# Nanobody mutations at the surface of a Dacrymycetaceae ABM domain protein

The target is an ABM domain-containing protein from the fungal family Dacrymycetaceae, possibly one domain of a longer chain. Its site spans a helical face, a neighbouring strand and the N-terminal segment.

Target sequence: MASNPSEIKGTSIHLIAQMTAKPGQAEAILKHLKNVQVNAHSDNEPGCNRYDVVRYEDHFAVIENYSTQGDVDIHMASEQFKAFAAEVESLTVPGTFILKFFGET

Starting nanobody: QVKLEESGGGLVQAGRSLRLSCAASEHFDRFLFIGWFRQAPGKERESVAVIFIKDGSTSYADSVKGRFTISRDNAKKTLYLQMNSLKPEDTAVYYCAALALDGEAQFSWGQGTQVTVSS

The two are predicted to dock like this:
Amino acid sequence: MASNPSEIKGTSIHLIAQMTAKPGQAEAILKHLKNVQVNAHSDNEPGCNRYDVVRYEDHFAVIENYSTQGDVDIHMASEQFKAFAAEVESLTVPGTFILKFFGET
Amino acid sequence: QVKLEESGGGLVQAGRSLRLSCAASEHFDRFLFIGWFRQAPGKERESVAVIFIKDGSTSYADSVKGRFTISRDNAKKTLYLQMNSLKPEDTAVYYCAALALDGEAQFSWGQGTQVTVSS
Repeated sequence: MASNPSEIKGTSIHLIAQMTAKPGQAEAILKHLKNVQVNAHSDNEPGCNRYDVVRYEDHFAVIENYSTQGDVDIHMASEQFKAFAAEVESLTVPGTFILKFFGET
Repeated sequence: QVKLEESGGGLVQAGRSLRLSCAASEHFDRFLFIGWFRQAPGKERESVAVIFIKDGSTSYADSVKGRFTISRDNAKKTLYLQMNSLKPEDTAVYYCAALALDGEAQFSWGQGTQVTVSS
């Protein structure tokens, strides 16, 4: 796996995000992730091919795909993503917020 | 592994100013964002100010807007927090933290620097 999308060459970019909510914070995380998803599925992110939010109890993952590195950059510059990123440490169990990048085989 | 080291904390009177520094072991272009967090006695750690590296945008906690300014010097790999008009409620351990895109994309944290604001 790669931890930086620029390490993926010549393919679409798959991203798996994972996190565990602090006690009582799961709904705040879900609200953030849904806001990011709405924007990712909109015309604001034409290169976002997949943004699926999945959950079991306090555990969340997001399954994502972007056509190019530039599309990942657009996603991570979105106001919704930045709002979430600014709160992620206060909402998630320390050490559980992880982003992993993969190329298509 | 990214290493972060804070400095500039101390005891300061309310209404005065203090500037924190954070030295990073890697160039900032390796980060999604870098910022300042703080933890006051008996409270959860909270975000204070962050810079998103790709577009340079900043975000501030409401409690510090207009008083604190985050900035960086890319050549020196140093992040700054200018804290003006300090209040006793700003008393906390201040941490520098970054989401580095090297290895697993997890937060890297400094050891913290104590800021104590007396009335």

Numbering is sequential along each chain, and residues belong to the binder unless marked as the target's. All structures and binding effects here are computed predictions, however plausible, and none has been measured.

Initially, Leu32, Phe33 and Phe52 cover target Met76, Phe81, Lys82 and Ala85 on the helical face. CDR3 reaches the strand and N-terminus, while framework residues surround target Glu89. This design is the first running best.

## Phe52 to Asn and Gln106 to Phe

This variant is predicted to bind far worse. In the running best, Phe52 lies against target Lys82 and Ala85, and Gln106 against target Ile98. The variant cannot be placed reliably, but a small amide probably replaces that aromatic cover poorly.

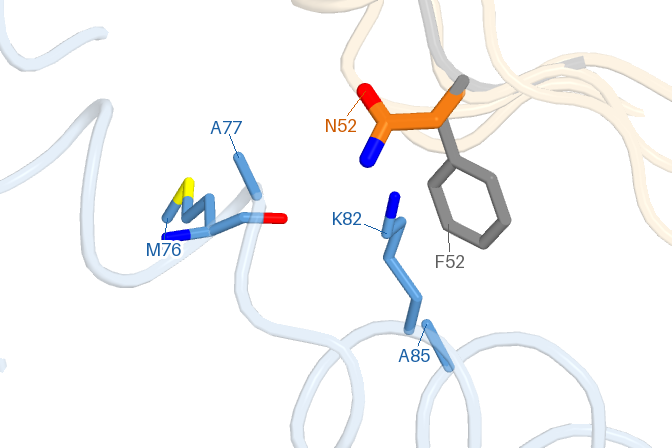
Phe52 to Asn, overlaid on the earlier pose near target Lys82 and Ala85, with the old side chain gray, the new orange and target residues blue. The close-ups each come from a single predicted structure, whose polar contacts are dashed; only those that persist from model to model count as bonds in the text.

## Phe52 to Tyr and Leu101 to Ile

These conservative mutations are predicted to impair binding. Leu101 originally touches target Asn4 and shares a backbone hydrogen bond with it. Isoleucine's branching might disturb that pairing, or tyrosine's hydroxyl might crowd the helical face, but the new pose is too uncertain to tell.

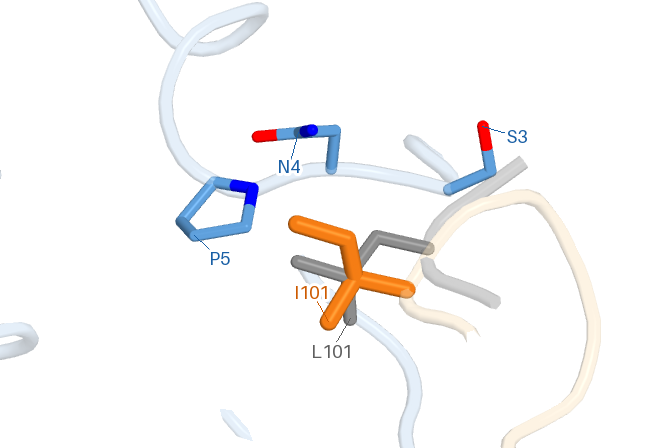
Leu101 to Ile beside target Ser3, Asn4 and Pro5.

## Phe33 to Trp and Phe52 to Gly

Predicted binding is far worse. Both phenylalanines rest on target Ala85, whose small side chain lets rings approach closely. Enlarging one and removing the other may spoil that fit, though no dependable pose emerges.

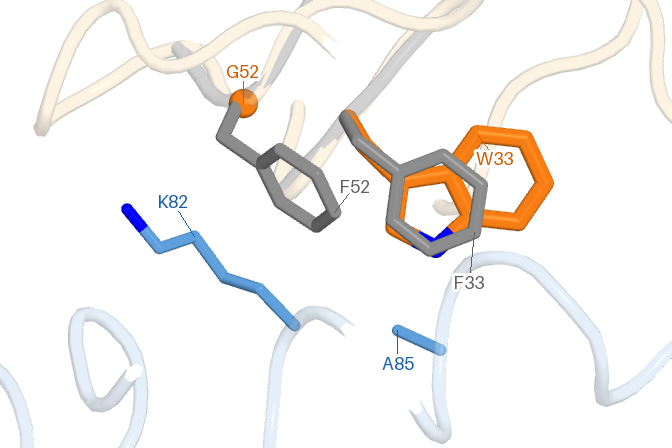
Phe33 to Trp and Phe52 to Gly, overlaid on the earlier pose near target Lys82 and Ala85.

## Asp102 to Arg and Phe107 to Lys

The variant is predicted to bind worse. Asp102 only grazes target Ser3, whereas Phe107 sits against target Val88. The new contacts are uncertain, but a charged lysine seems a poor partner for valine.

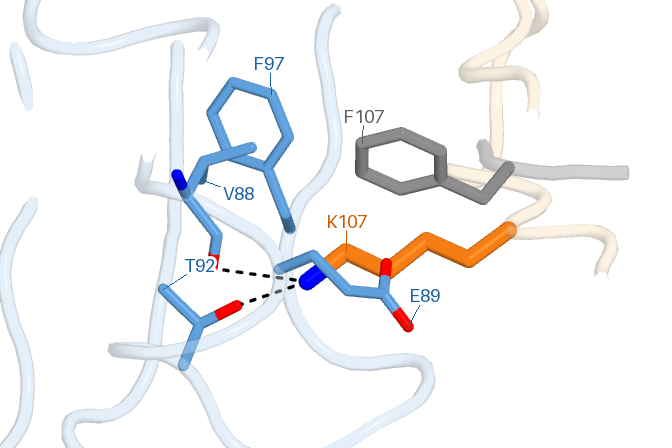
Phe107 to Lys near target Val88, Glu89 and Phe97.

## Glu104 to Val and Ala105 to Ser

Predicted binding stays about the same, so the starting design remains the running best. Glu104's contact with target Met1 and Ala105's with target Leu99 give way to glancing contacts around target Ile98, suggesting that neither original side chain is essential.

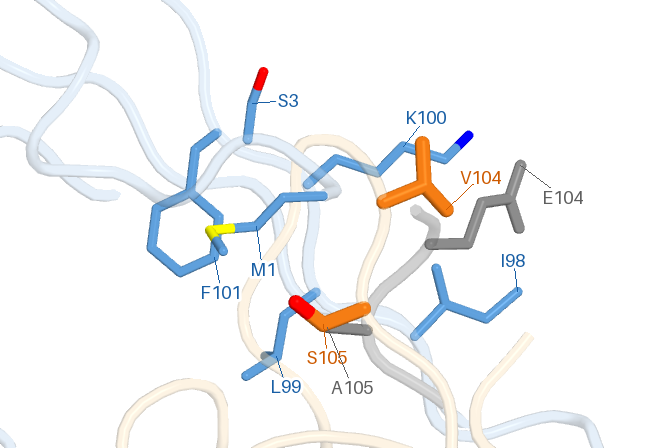
Glu104 to Val and Ala105 to Ser near target Met1, Ile98 and Leu99.

## Leu99 to Phe and Glu104 to Val

Together these are predicted to improve binding greatly. Binder Leu99 contacts target Phe97, while the larger Phe99 reaches both target Phe97 and target Leu99, plausibly burying more hydrophobic surface. Val104 only brushes target Met1, Ser3 and Ile98. Neither mutation is tested alone, and both are carried forward in the new running best.

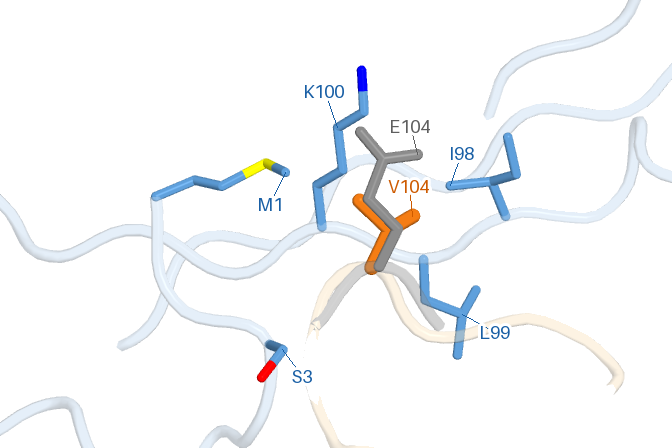
Glu104 to Val near target Met1, Ser3 and Ile98.

## Ser59 to Arg and Phe99 to Asn

This pair is predicted to impair binding severely. Ser59 scarcely reaches the target, while Arg59 forms a salt bridge with target Glu79 and lies along target Lys82 and Ala83. Asn99, however, keeps only a trace of the ring's contacts, and the bridge from Glu44 to target Lys22 disappears. The losses apparently outweigh the gains.

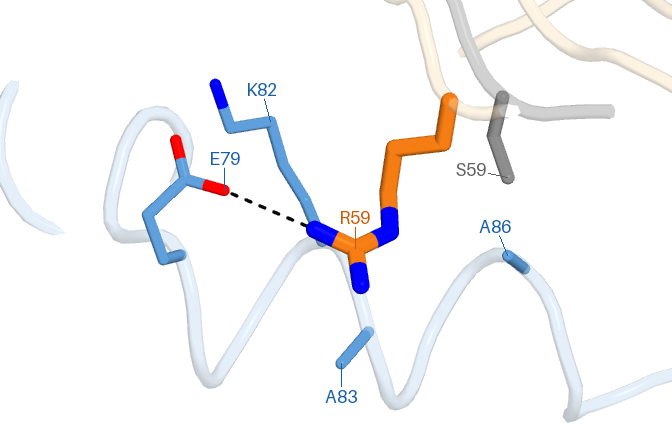
Ser59 to Arg near target Glu79, Lys82 and Ala83.

## Gly103 to Pro and Gln106 to Tyr

The resulting nanobody is predicted to bind worse. Pro103 keeps glycine's backbone hydrogen bond to target Ser3, and position 106 remains marginal around target Phe97. These contacts do not explain the decline.

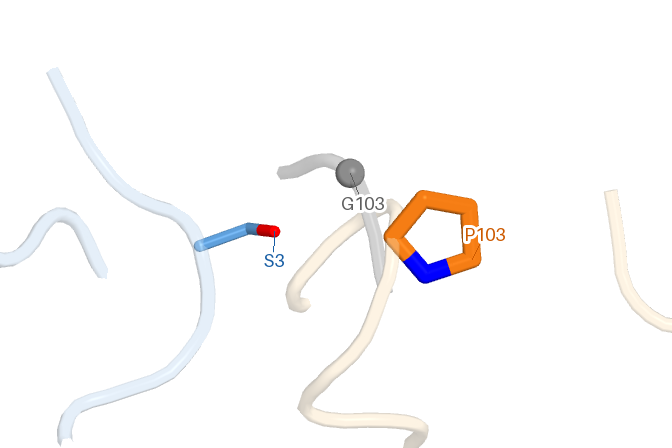
Gly103 to Pro beside target Ser3.

## Lys54 to His and Gly103 to Ser

Binding is predicted to be essentially unchanged, and neither mutation is kept. His54 stays against target Asp73 without lysine's salt bridge, suggesting that this charge pair is dispensable. Ser103 preserves the backbone hydrogen bond to target Ser3.

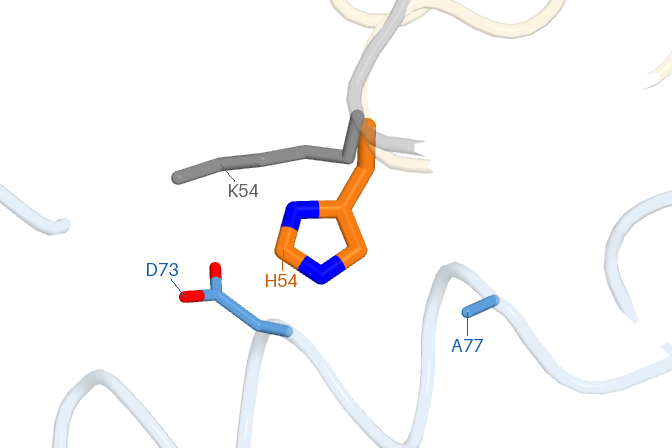
Lys54 to His near target Asp73 and Ala77.

## Leu32 to Glu and Val104 to Thr

The prediction is for much worse binding. Leu32 contacts target Met76 and Phe81, but Glu32 retains only the methionine, and a carboxylate there is probably costly to bury. Thr104, like valine, makes little contact, while neighbouring Ala105 loses its backbone hydrogen bond with target Leu99.

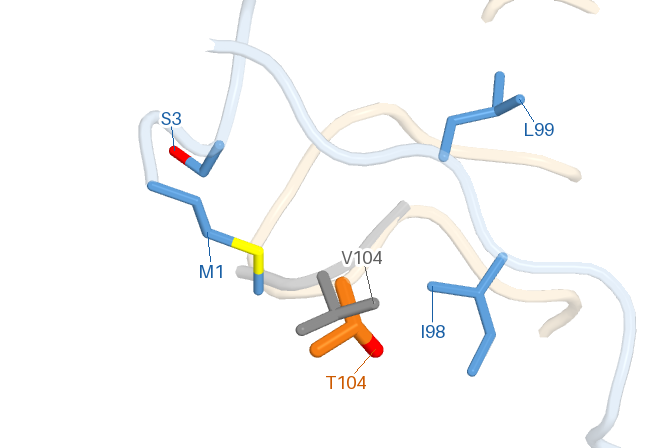
Val104 to Thr near target Met1, Ile98 and Leu99.

## Phe52 to Tyr and Ala105 to Val

This combination is predicted to bind far worse. Ala105 nestles against target Leu99, backbone bonded to backbone, where a branched valine may not fit. With no trustworthy pose, that possibility cannot be separated from tyrosine's effect near target Lys82 and Ala85.

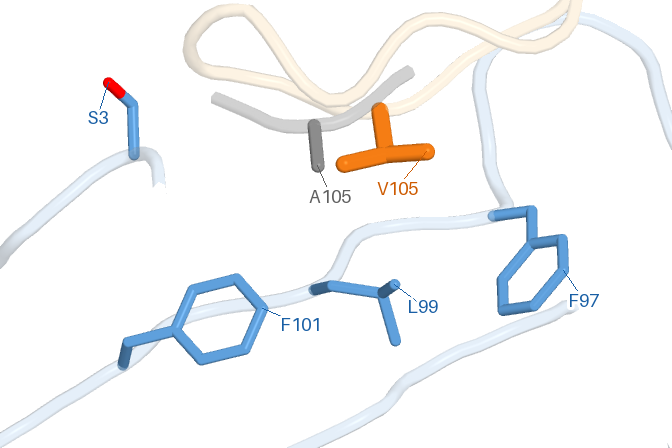
Ala105 to Val near target Phe97, Leu99 and Phe101.

## Gln106 to Leu and Phe107 to His

These mutations are predicted to impair binding greatly. Gln106 is peripheral, but Phe107 covers target Val88 and Glu89. Neither replacement holds a lasting contact, and Ala105's backbone bond to target Leu99 is lost. Histidine may be too small and polar to anchor this end of CDR3.

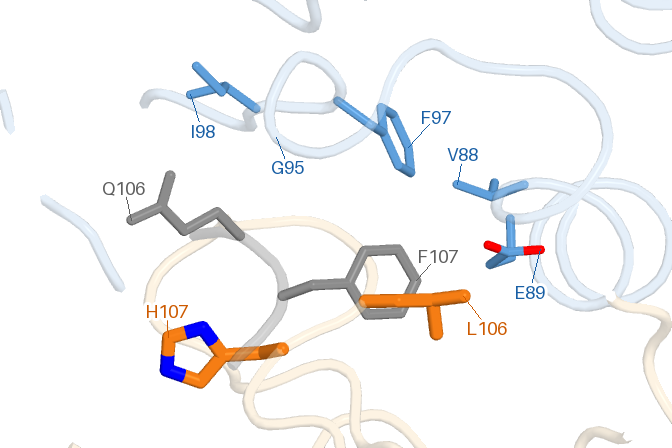
Gln106 to Leu and Phe107 to His near target Val88, Glu89 and Ile98.

## Phe33 to Arg and Phe107 to Tyr

Far worse binding is predicted, and the variant's placement is unresolved. The original rings meet target Ala85, Val88 and Glu89. Adding a charge and a hydroxyl plausibly makes these contacts harder to bury.

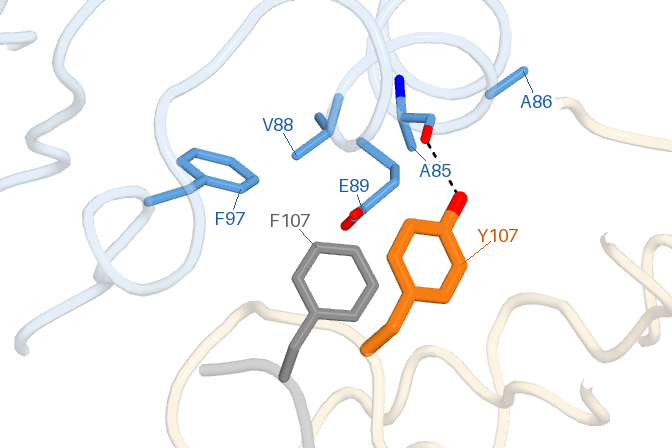
Phe107 to Tyr near target Ala85, Val88 and Glu89.

## Asp102 to Arg and Ala105 to Ser

This variant is predicted to bind better and becomes the running best, carrying both mutations forward. Where Asp102 grazes only target Ser3, Arg102 lightly touches target Ala2 through Pro5 and target Phe101. Ser105 keeps the backbone bond to target Leu99 but loses alanine's packing.

Nearby, Gly103 gains a backbone hydrogen bond with target Phe101 and Val104 meets target Lys100, while some contacts with target Ser3 and Asn4 go. Closer pairing with the strand may explain the gain, though neither mutation is isolated.

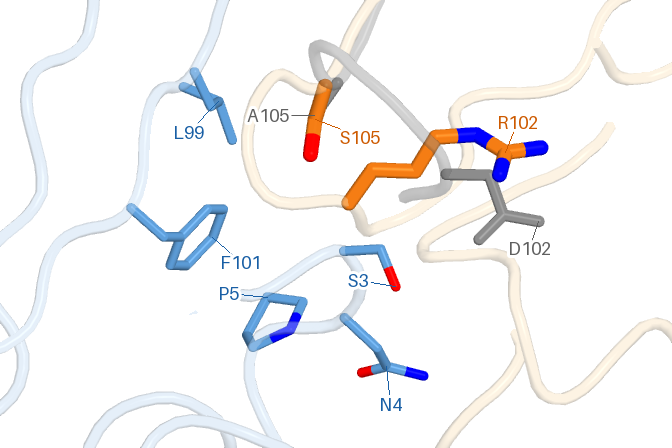
Asp102 to Arg and Ala105 to Ser near target Ser3, Leu99 and Phe101.

## Leu32 to Gln and Phe52 to Ala

The pair is predicted to impair binding sharply. Leu32 and Phe52 together cover target Met76, Phe81, Lys82 and Ala85. No reliable pose is available, but making one polar and shortening the other probably strips hydrophobic cover from the helical face.

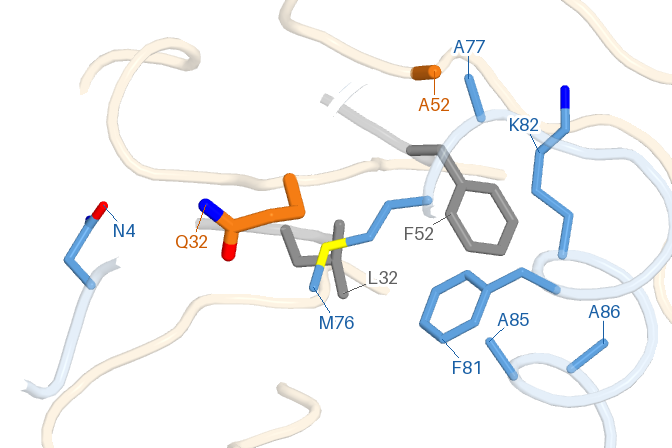
Leu32 to Gln and Phe52 to Ala near target Met76, Phe81, Lys82 and Ala85.

## Phe52 to Met and Val104 to Met

With both methionines, the nanobody is predicted to bind far worse. Met52 retains target Lys82 and Ala85 and adds target Phe81, though a flexible chain may not substitute for a flat ring. Position 104 shifts from target Lys100 to target Ile98, and Gly103 loses its backbone bond with target Phe101, another possible cause.

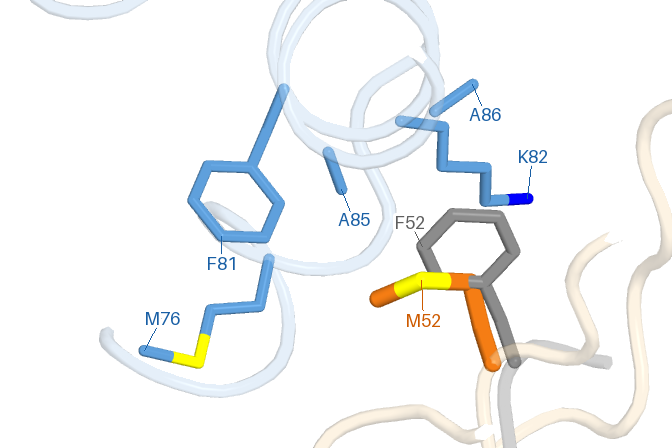
Phe52 to Met near target Phe81, Lys82 and Ala85.

## Asp55 to Gln and Leu101 to Tyr

Binding is predicted to be much worse. Gln55 trades aspartate's salt bridge with target Lys82 for contact with target Ala77. Tyr101 keeps leucine's contacts with target Pro5 and Phe101 but loses target Met76, and Gly103's bond to the strand also goes. Either lost charge pairing or a displaced loop could be responsible.

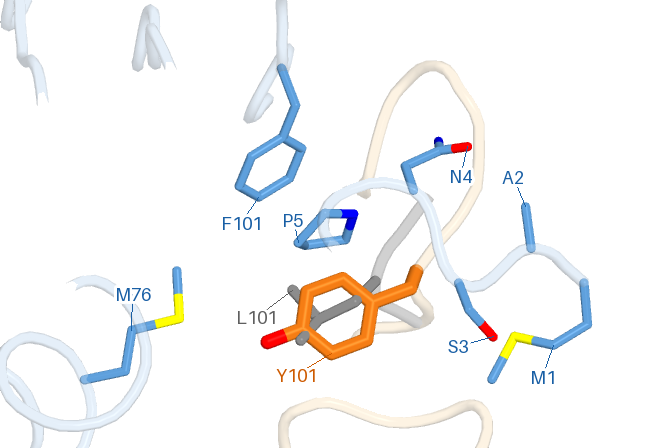
Leu101 to Tyr near target Pro5, Met76 and Phe101.

## Phe99 to Asn and Leu101 to Tyr

These changes are predicted to impair binding heavily. Phe99 and Leu101 cover a hydrophobic patch of target Pro5, Met76, Phe97, Leu99 and Phe101. More polar replacements probably suit it poorly, although their contacts cannot be assigned with confidence.

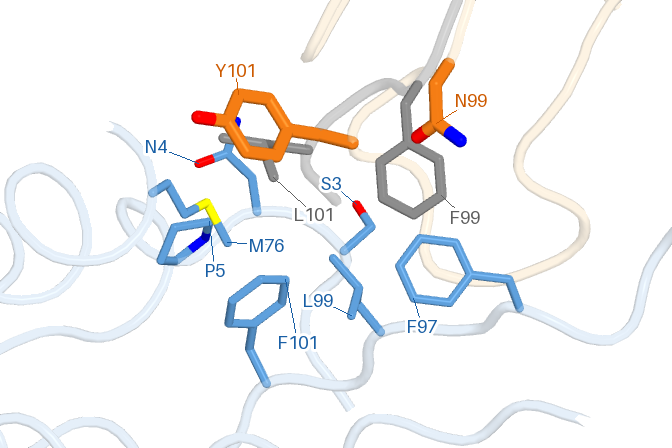
Phe99 to Asn and Leu101 to Tyr near target Met76, Phe97, Leu99 and Phe101.

## The final design and what the target favors

The overall best combines Leu99 to Phe, Asp102 to Arg, Glu104 to Val and Ala105 to Ser, all in CDR3. It is predicted to bind far better than the starting design, with a confidently modelled interface.

Final sequence: QVKLEESGGGLVQAGRSLRLSCAASEHFDRFLFIGWFRQAPGKERESVAVIFIKDGSTSYADSVKGRFTISRDNAKKTLYLQMNSLKPEDTAVYYCAAFALRGVSQFSWGQGTQVTVSS

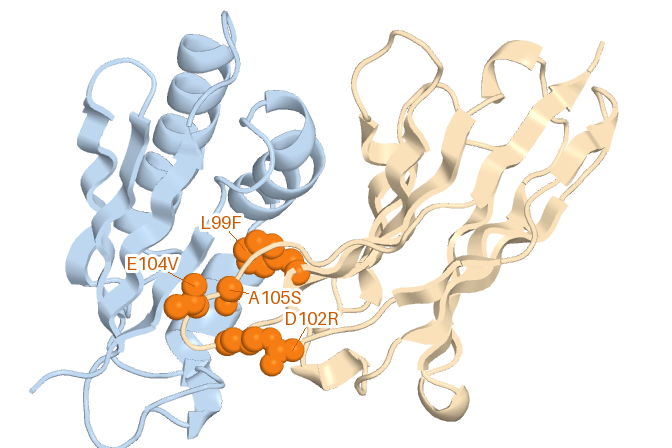
The final complex, with the target pale blue, the binder pale orange and the mutated side chains as orange spheres.

The predictions favor a hydrophobic centre, although paired mutations leave each position's role an inference. On the helical face, that means Leu32 against target Met76 and Phe81, Phe33 and Phe52 around target Ala85, and Phe107 against target Val88. Alongside, they favor Phe99 over target Phe97 and Leu99, and Leu101 among target Pro5, Met76 and Phe101.

The favored CDR3 also pairs with the target strand through the backbones of Gly103 and Ser105, with Arg102 and Val104 beside them. Asp55 retains its salt bridge to target Lys82, while the framework contacts with target Glu89 and Lys22 remain untested by mutation.

Positions 54 and 102 through 105 appear to allow some variation, but variants with Pro103, Thr104, Met104 or Val105 are predicted to bind worse. Above all, the predictions argue against replacing Phe52, adding polarity to the hydrophobic centre, or giving up that centre's packing for a peripheral salt bridge.